Our target is an OmpR/PhoB-type domain-containing protein from a Bacillota bacterium. The site lies mostly near its N-terminus, where an exposed strand is flanked by helices and loops.

Here is the target: MAGLVTADSALAGELAPLLGPEVGLVVLDPAAVLSCPAPVHLLVIDSHLIRPARARWLSRACLPRLLLVRRRELDRLPCLGQAIAAGTVDDLLVWPCHQVELRWRVERLLQQGREQRLLCGAVLVDQARQEVWVAGEPIRLTPREFGVLRELARRCDQAVARRELLAAVWGWDEAHASNVVDVTVAGLRRKLASRAGLIQTVRGVGYRLAFPVPNG

And here is our starting minibinder, 64 residues long: GKKGVLLFEVLSPSKGKIYYQEKGTDKILLEEIKDVDPKEMFKEIIEFNKNRKKLLKEFEKKLQ

A model of the two together, with the target as the first chain:
């Protein structure tokens, strides 16, 4: 899913049809981008919103960032070159553009975003910063708790065996004691509090991070 | 009809709106989503995107 960061509703109405039905799109008010992570793997940013006071959030998100630049703004915004050179945006697209170019850039960056961040329902795992967000709220985890949650999120809604978690998070082979995984999951569930039910025990196998209930 | 789209806009972790919009016209508010927690907001966004095409067809029929 891509998040379009804009205050210009006309841009959203023009862009959505060109992406087609396969690309999920949500429009994000600039204030909402700062207040919670949306369930997205790519930010598409209206260059009209780029101001020095707001540049910090560009570097804080470990998501690919596609900057949409209107042709008339390209001549007036020399700071765009600075943002690209500084690595605060991942690609730039002059708008309006052909739908093939838009789709190619969006799909490439979406794939990159899926490699950098794991999204399983309301759970978002930032692998680069070792941060976890549940339903837009940051959760502070130990390194072992983070590792377990990451591995569960990699196989969203699928059972992960205790020995796989032991090997991936502790680097131990299957001959070592196995209860450390169970203890770590218990700690993780306590920190999830009312959302502890997202981590399910799969009897005789291990654990699963549940995807939210699908609609009809 | 052919150029209208449905859009989900997130205003805050607990507030969102669903619009119908044709190019060059005012937005038509279809639904306000208020007083939801962030988990419900995530579900609303996902559900909307899964059903966007169906919902658009249904809304366009009502305009006729």
């Amino acid at each position: 899913m891509a998040g379009l960061v804009t205050a210009d509703s006309a841009l959203a109405g023009e862009l959505a049809p060109l992406l087609g039905p396969e690309v999920g799109l949500v429009v994000l008010d600039p204030a909402a981008v700062l207040s919670c992570p949306a369930p997205v793997h790519l930010l598409v940013i209206d260059s009209h919103l780029i101001r020095p006071a707001r540049a910090r959030w560009l570097s804080r998100a470990c998501l690919p960032r596609l900057l949409l630049v209107r042709r008339r703004e390209l001549d007036r915004l020399p700071c765009l070159g600075q943002a690209i050179a500084a690595g605060t945006v991942d690609d730039l697209l002059v708008w309006p553009c052909h739908q093939v170019e838009l789709r190619w850039r969006v799909e490439r960056l979406l794939q990159q975003g899926r490699e950098q961040r794991l999204l399983c329902g309301a759970v978002l795992v930032d692998q680069a910063r070792q941060e976890v967000w549940v339903a837009g709220e940051p959760i502070r985890l130990t390194p072992r708790e983070f590792g377990v949650l990451r591995e569960l999120a990699r196989r969203c809604d699928q059972a992960v065996a205790r020995r796989e978690l032991l090997a991936a998070v502790w680097g131990w082979d299957e001959a070592h004691a196995s209860n450390v995984v169970d203890v770590t999951v218990a700690g993780l569930r306590r920190k999830l509090a009312s959302r502890a039910g997202l981590i399910q025990t799969v009897r005789g196998v291990g654990y699963r991070l549940a995807f939210p209930v699908p609609n009809g | 009809g052919k150029k209208g789209v449905l859009l989900f806009e997130v205003l805050s972790p607990s507030k969102g709106k669903i619009y119908y919009q044709e190019k060059g016209t005012d937005k038509i508010l279809l639904e306000e989503i208020k007083d939801v927690d962030p988990k419900e907001m995530f579900k609303e966004i996902i559900e909307f995107n899964k059903n966007r095409k169906k919902l658009l067809k249904e809304f366009e029929k009502k305009l006729q």

Every structure and binding outcome we discuss comes from a prediction model, not from measurement.

At the start, the binder's first strand pairs with the target's, as F8 and V10 make backbone hydrogen bonds to target V27 and, for V10, D29 too. The binder's helix adds F42, I45 and N49. We compare each variant with the template, the best design so far, and mutations always refer to the binder.

## Variant 1: L7R, F8Q

We begin with L7R and F8Q, and predicted binding is far weaker. In the template, these strand residues rest against target A12 and V26, respectively. The variant cannot be placed reliably, but polar side chains plausibly suit those nonpolar partners poorly. We keep neither.

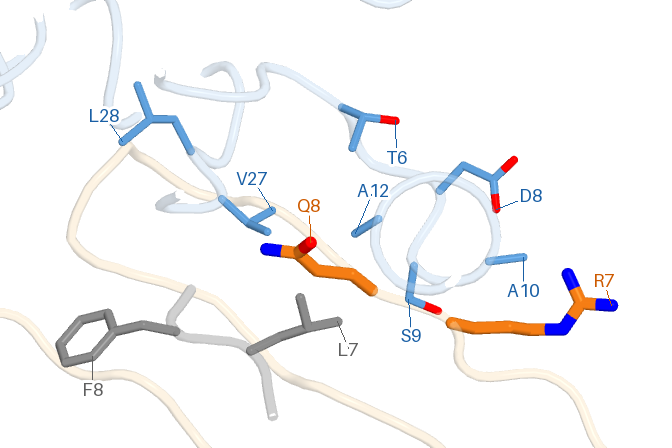
L7R and F8Q overlaid on the template's pose near target A12 and V27, with old side chains gray, new ones orange and target residues blue. Throughout, dashed lines are the polar contacts of just the one model drawn; the text counts only contacts that most of the models share.

## Variant 2: K27P

With K27P alone, computed binding drops sharply. The lysine sits in a loop against target S9, and with proline there the binder's position is uncertain. Proline removes a charge and restricts the backbone, either of which might matter in this particular sequence.

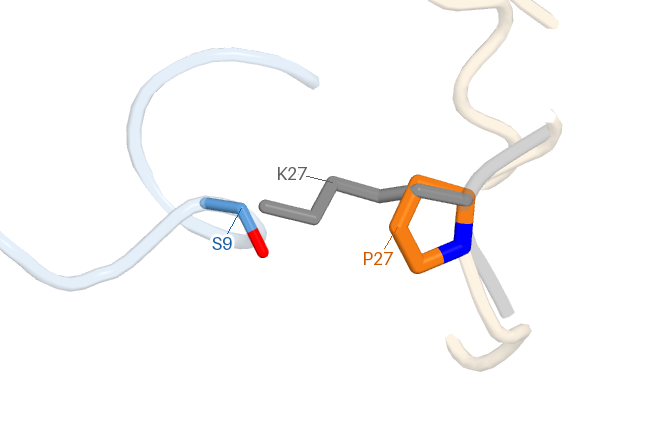
K27P overlaid on the template's pose beside target S9.

## Variant 3: F8H, P13V, R52Q

Combining F8H, P13V and R52Q gives much lower predicted affinity. Beforehand, F8 covers target V26, loop residue P13 meets target S35 and C36, and helix residue R52 grazes the stretch around target V23. No dependable pose emerges, so we cannot divide the blame.

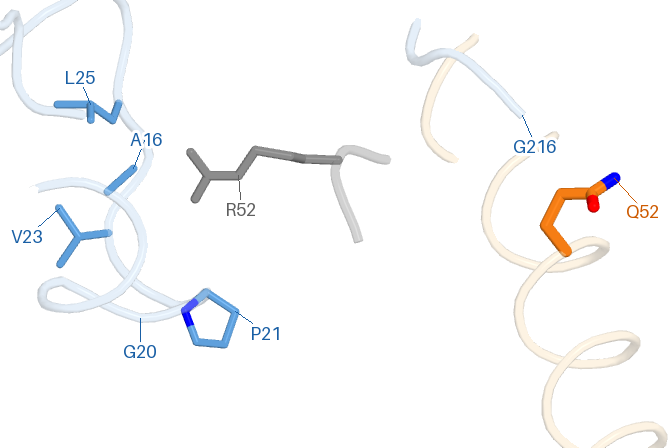
R52Q on the template's pose, near target G20, P21, V23 and L25.

## Variant 4: E47V, R52Y

The predicted effect of E47V with R52Y is negative. Both remove a charge from the helix, where E47 has no lasting target contact and R52 only light ones. The new pose is uncertain, and those sparse contacts do not explain the loss.

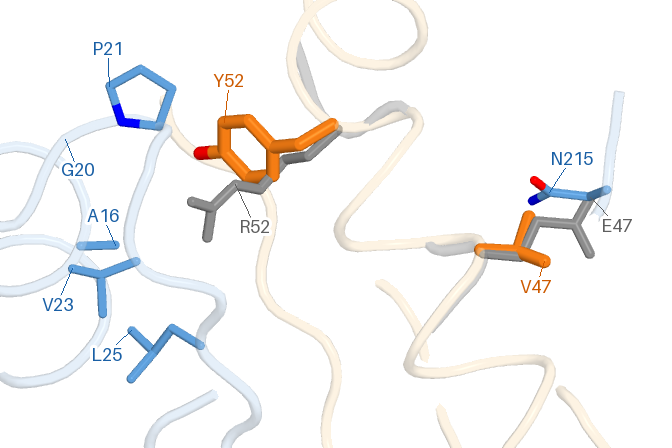
E47V and R52Y on the template's pose, with target P21, V23 and L25.

## Variant 5: V10T, P38I, F42V

Next come V10T, P38I and F42V, and computed binding goes far down. In the template, V10 lies against target L28, F42 covers the target's P37–P39 loop and G121, and P38 has no steady partner. We get no trustworthy pose. A hydroxyl beside the target's leucine could hurt, as could beta-branched residues in the helix.

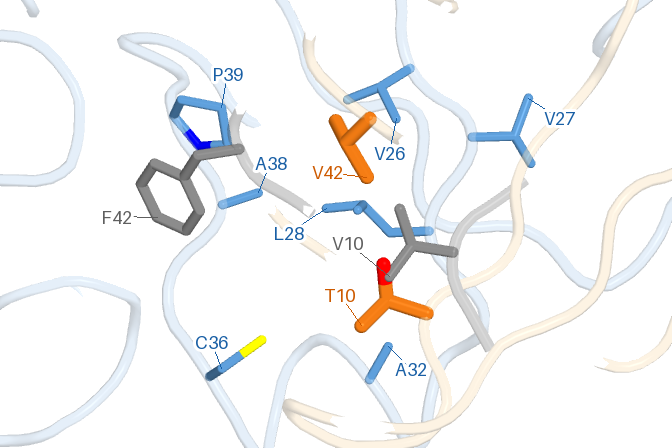
V10T and F42V on the template's pose, with target L28, A38 and P39.

## Variant 6: F8I, S12Y, E47Y

F8I, S12Y and E47Y together make predicted binding weaker. They replace the ring over target V26, enlarge a strand residue that skims target A32, and alter a helix position without steady contacts. The placement is again doubtful. Each variant lacking F8 has lost ground, though always with other mutations present.

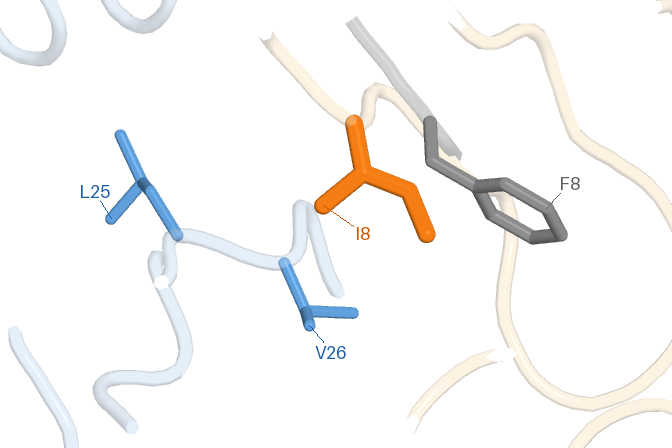
F8I beside target L25 and V26.

## Variant 7: F42N

With F42N, predicted affinity is higher. Where phenylalanine lay across the target's P37–P39 loop, asparagine hydrogen-bonds to the backbone of target P37 and touches target P39 and F211. Binder Y19 also reaches target S9. A loop can leave backbone carbonyls exposed, and an amide can satisfy them as phenylalanine and valine cannot, which probably explains the gain. F42N enters the template.

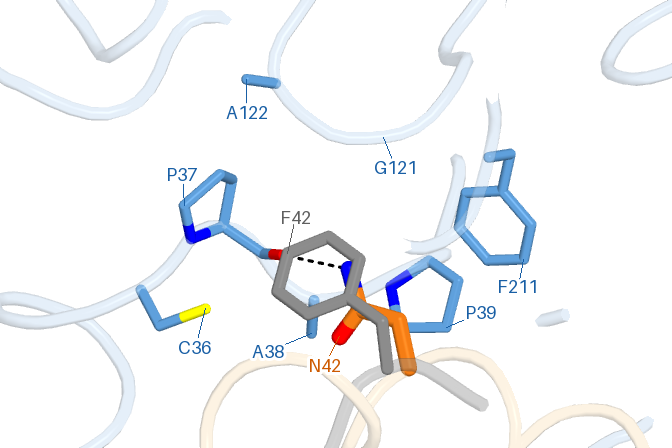
F42N among target P37, A38, P39 and F211.

## Variant 8: K39E, R52K

When we add K39E and R52K, computed binding goes down. On the helix, K39 only brushed target P212, whereas E39 forms a salt bridge with target R195. Meanwhile, K52 gives up arginine's light contacts with target V23 and L25, and binder Y19 leaves target S9. A new salt bridge evidently does not guarantee a net gain, and the template stays.

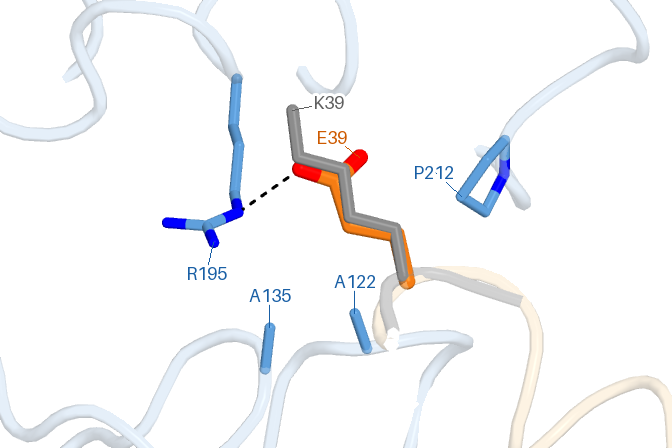
K39E near target R195 and P212, with the old binder laid onto the new pose.

## Variant 9: K39E, E44R

Pair K39E with E44R instead, and predicted binding is stronger. E39 again bridges to target R195 and now touches target A135. Binder V5, L7 and F8 gain contacts with target A16, V27 and V26, respectively. Helix position 44 has no steady target contact before or after, so any contribution is presumably indirect. The contrast with variant 8 could reflect keeping R52, adding R44, or both. We carry K39E and E44R forward.

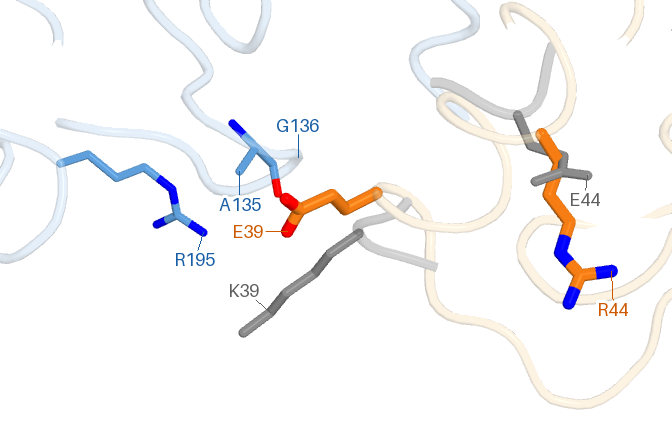
K39E and E44R with target A135 and R195, the old binder laid onto the new pose.

## Variant 10: L11M, P13I

L11M with P13I has a strongly negative predicted effect. Strand residue L11 lies just within reach of target D29 and A32, while P13 sits against target S35 and C36. The variant finds no reliable pose. Perhaps the end of the strand accommodates these side chains poorly, but the cause is unresolved.

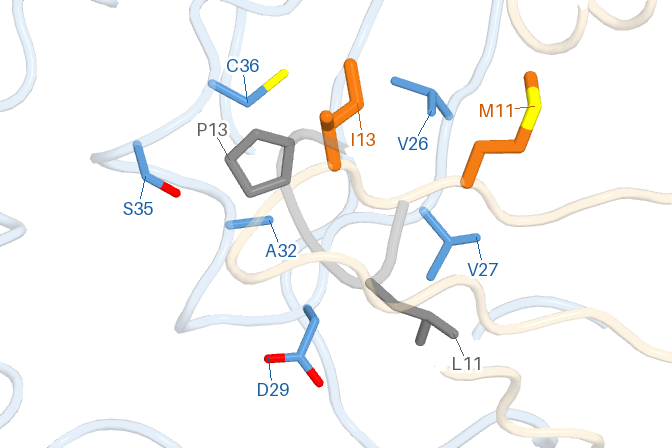
L11M and P13I on the template's pose, near target D29, A32, S35 and C36.

## Variant 11: P13R

P13R leaves predicted affinity about the same. Arginine keeps the contact with target S35 but not C36, and binder N42 shifts its hydrogen bond from target P37 to A38. Proline therefore seems dispensable here, though with nothing gained we retain it.

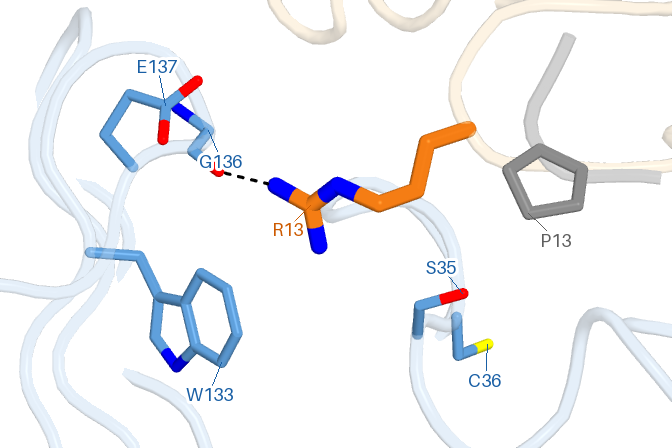
P13R near target S35, C36 and E137.

## Variant 12: E9R, K27P, D37T

Now we try E9R, K27P and D37T, and computed binding goes up. On the strand, R9 preserves the contact with target V27 and adds a salt bridge to target D29. P27 only grazes target S9, and loop position 37 still has no steady partner.

Swapping a negative charge for a positive one near an aspartate is an appealing explanation, although no variant isolates it. Notice also that K27P, so costly alone in the starting design, is tolerated in this setting. All three join the template.

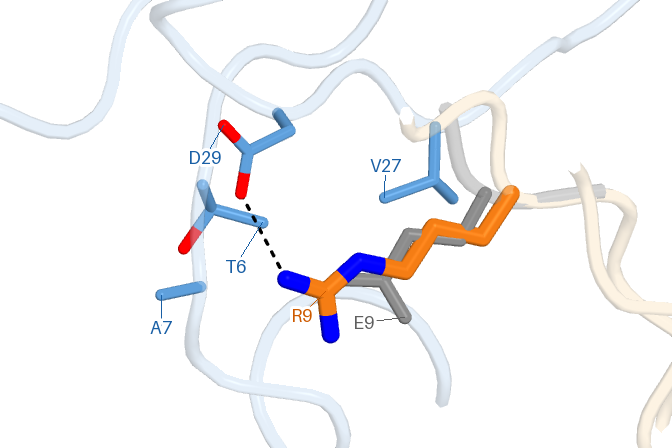
E9R beside target V27 and D29.

## Variant 13: V5I, P27A, I46Y

Predicted affinity is lower with V5I, P27A and I46Y. V5, on the strand, fits against target G13 and P17, but isoleucine only skims target G13 and A16. On the helix, Y46 meets target P39 more loosely than I46 did, and binder N49 loses its hydrogen bond to target L25. A27 stays marginal at target S9. The larger side chains may be unseating the binder.

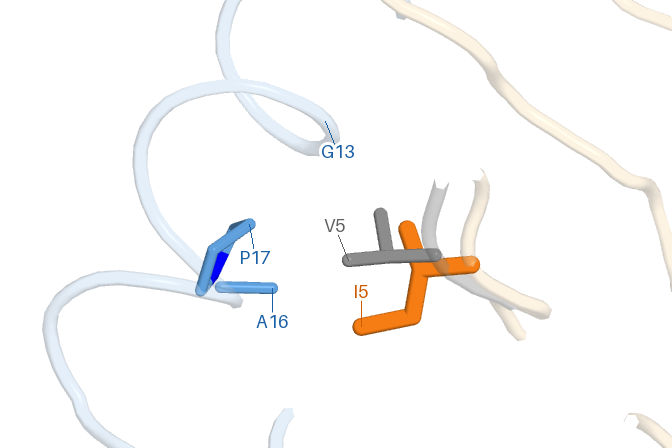
V5I facing target G13, A16 and P17.

## Variant 14: L7Y

L7Y makes predicted binding much weaker. Tyrosine touches target A12 and V27 just as leucine does, but on the binder's second strand, Y19 loses its contact with target S9 and Q21 its hydrogen bond to that serine. The likely lesson is that a bulky residue can keep its own partners while displacing its neighbors.

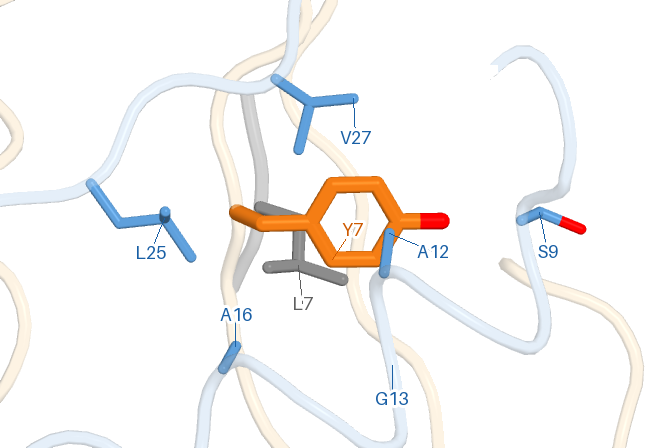
L7Y among target S9, A12 and V27.

## Variant 15: V5Y

For V5Y, the predicted effect is negative. The ring still reaches target P17 but loses target G13, and binder Q21 no longer nestles against target S9 and G13. Glycine lets a partner approach a helix closely, and compact valine seems better able to exploit that.

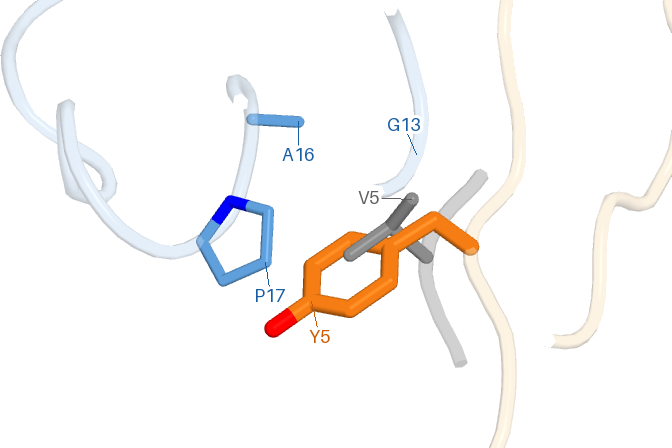
V5Y facing target G13, A16 and P17.

## Variant 16: P27A

With P27A alone, computed binding is essentially unchanged, and the template keeps proline. Either loop residue makes only glancing contact with target S9. This suggests that the loss in variant 13 comes from V5I, I46Y or both.

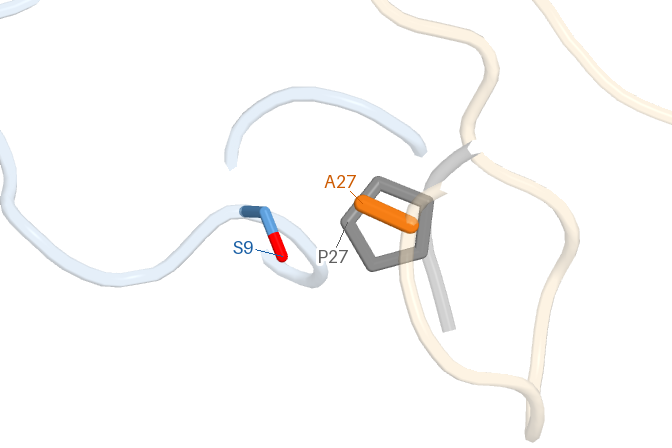
P27A beside target S9.

## Variant 17: P38W, I46M, N49Y

Together, P38W, I46M and N49Y have a roughly neutral predicted effect. All lie on the helix. P38 merely brushed target P37, whereas tryptophan hydrogen-bonds to the backbone of target S35 and spreads over target C36, P37, A122 and A135. M46 stays on target P39. Y49 bonds to the backbone of target E22 in place of L25, and binder I45 loses target V26. Gains and losses may cancel, and we adopt none of these mutations.

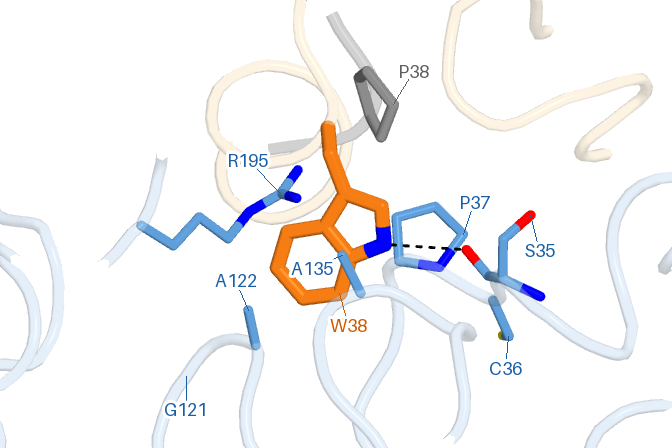
P38W among target S35, C36, P37, A122 and A135.

## The resulting design

The best design is variant 12, carrying E9R, K27P, D37T, K39E, F42N and E44R. Its predicted binding is far stronger than the starting design's, and its interface is modelled with confidence.

Its sequence is: GKKGVLLFRVLSPSKGKIYYQEKGTDPILLEEIKDVTPEEMNKRIIEFNKNRKKLLKEFEKKLQ

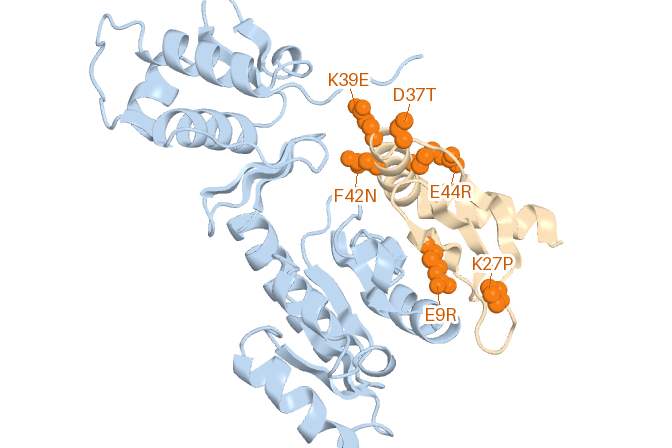
The final complex, with the target pale blue, the binder pale orange and side chains that differ from the start as orange spheres.

So what does this target want? The predictions favor a binder strand that pairs with target V27 and D29 through F8 and V10. Along it, they favor modest aliphatic side chains, V5 and L7, toward the target's helix, with Y19 and Q21 reaching target S9. A positive residue at binder position 9 appears to suit target D29.

On the binder's helix, they favor hydrogen-bond donors facing the target's backbone. N42 at target P37 has the clearest support, while N49 and R52 bond to target L25 and V23, and M41, I45 and I46 supply nonpolar contact. Glutamate at position 39 can pair with target R195, though that bridge is not among the final design's main contacts.

The predictions argue against tyrosine at binder positions 5 and 7 and, less certainly because the mutations came in groups, against replacing F8, V10 or R52. They favor a close fit and well-placed polar groups over added bulk.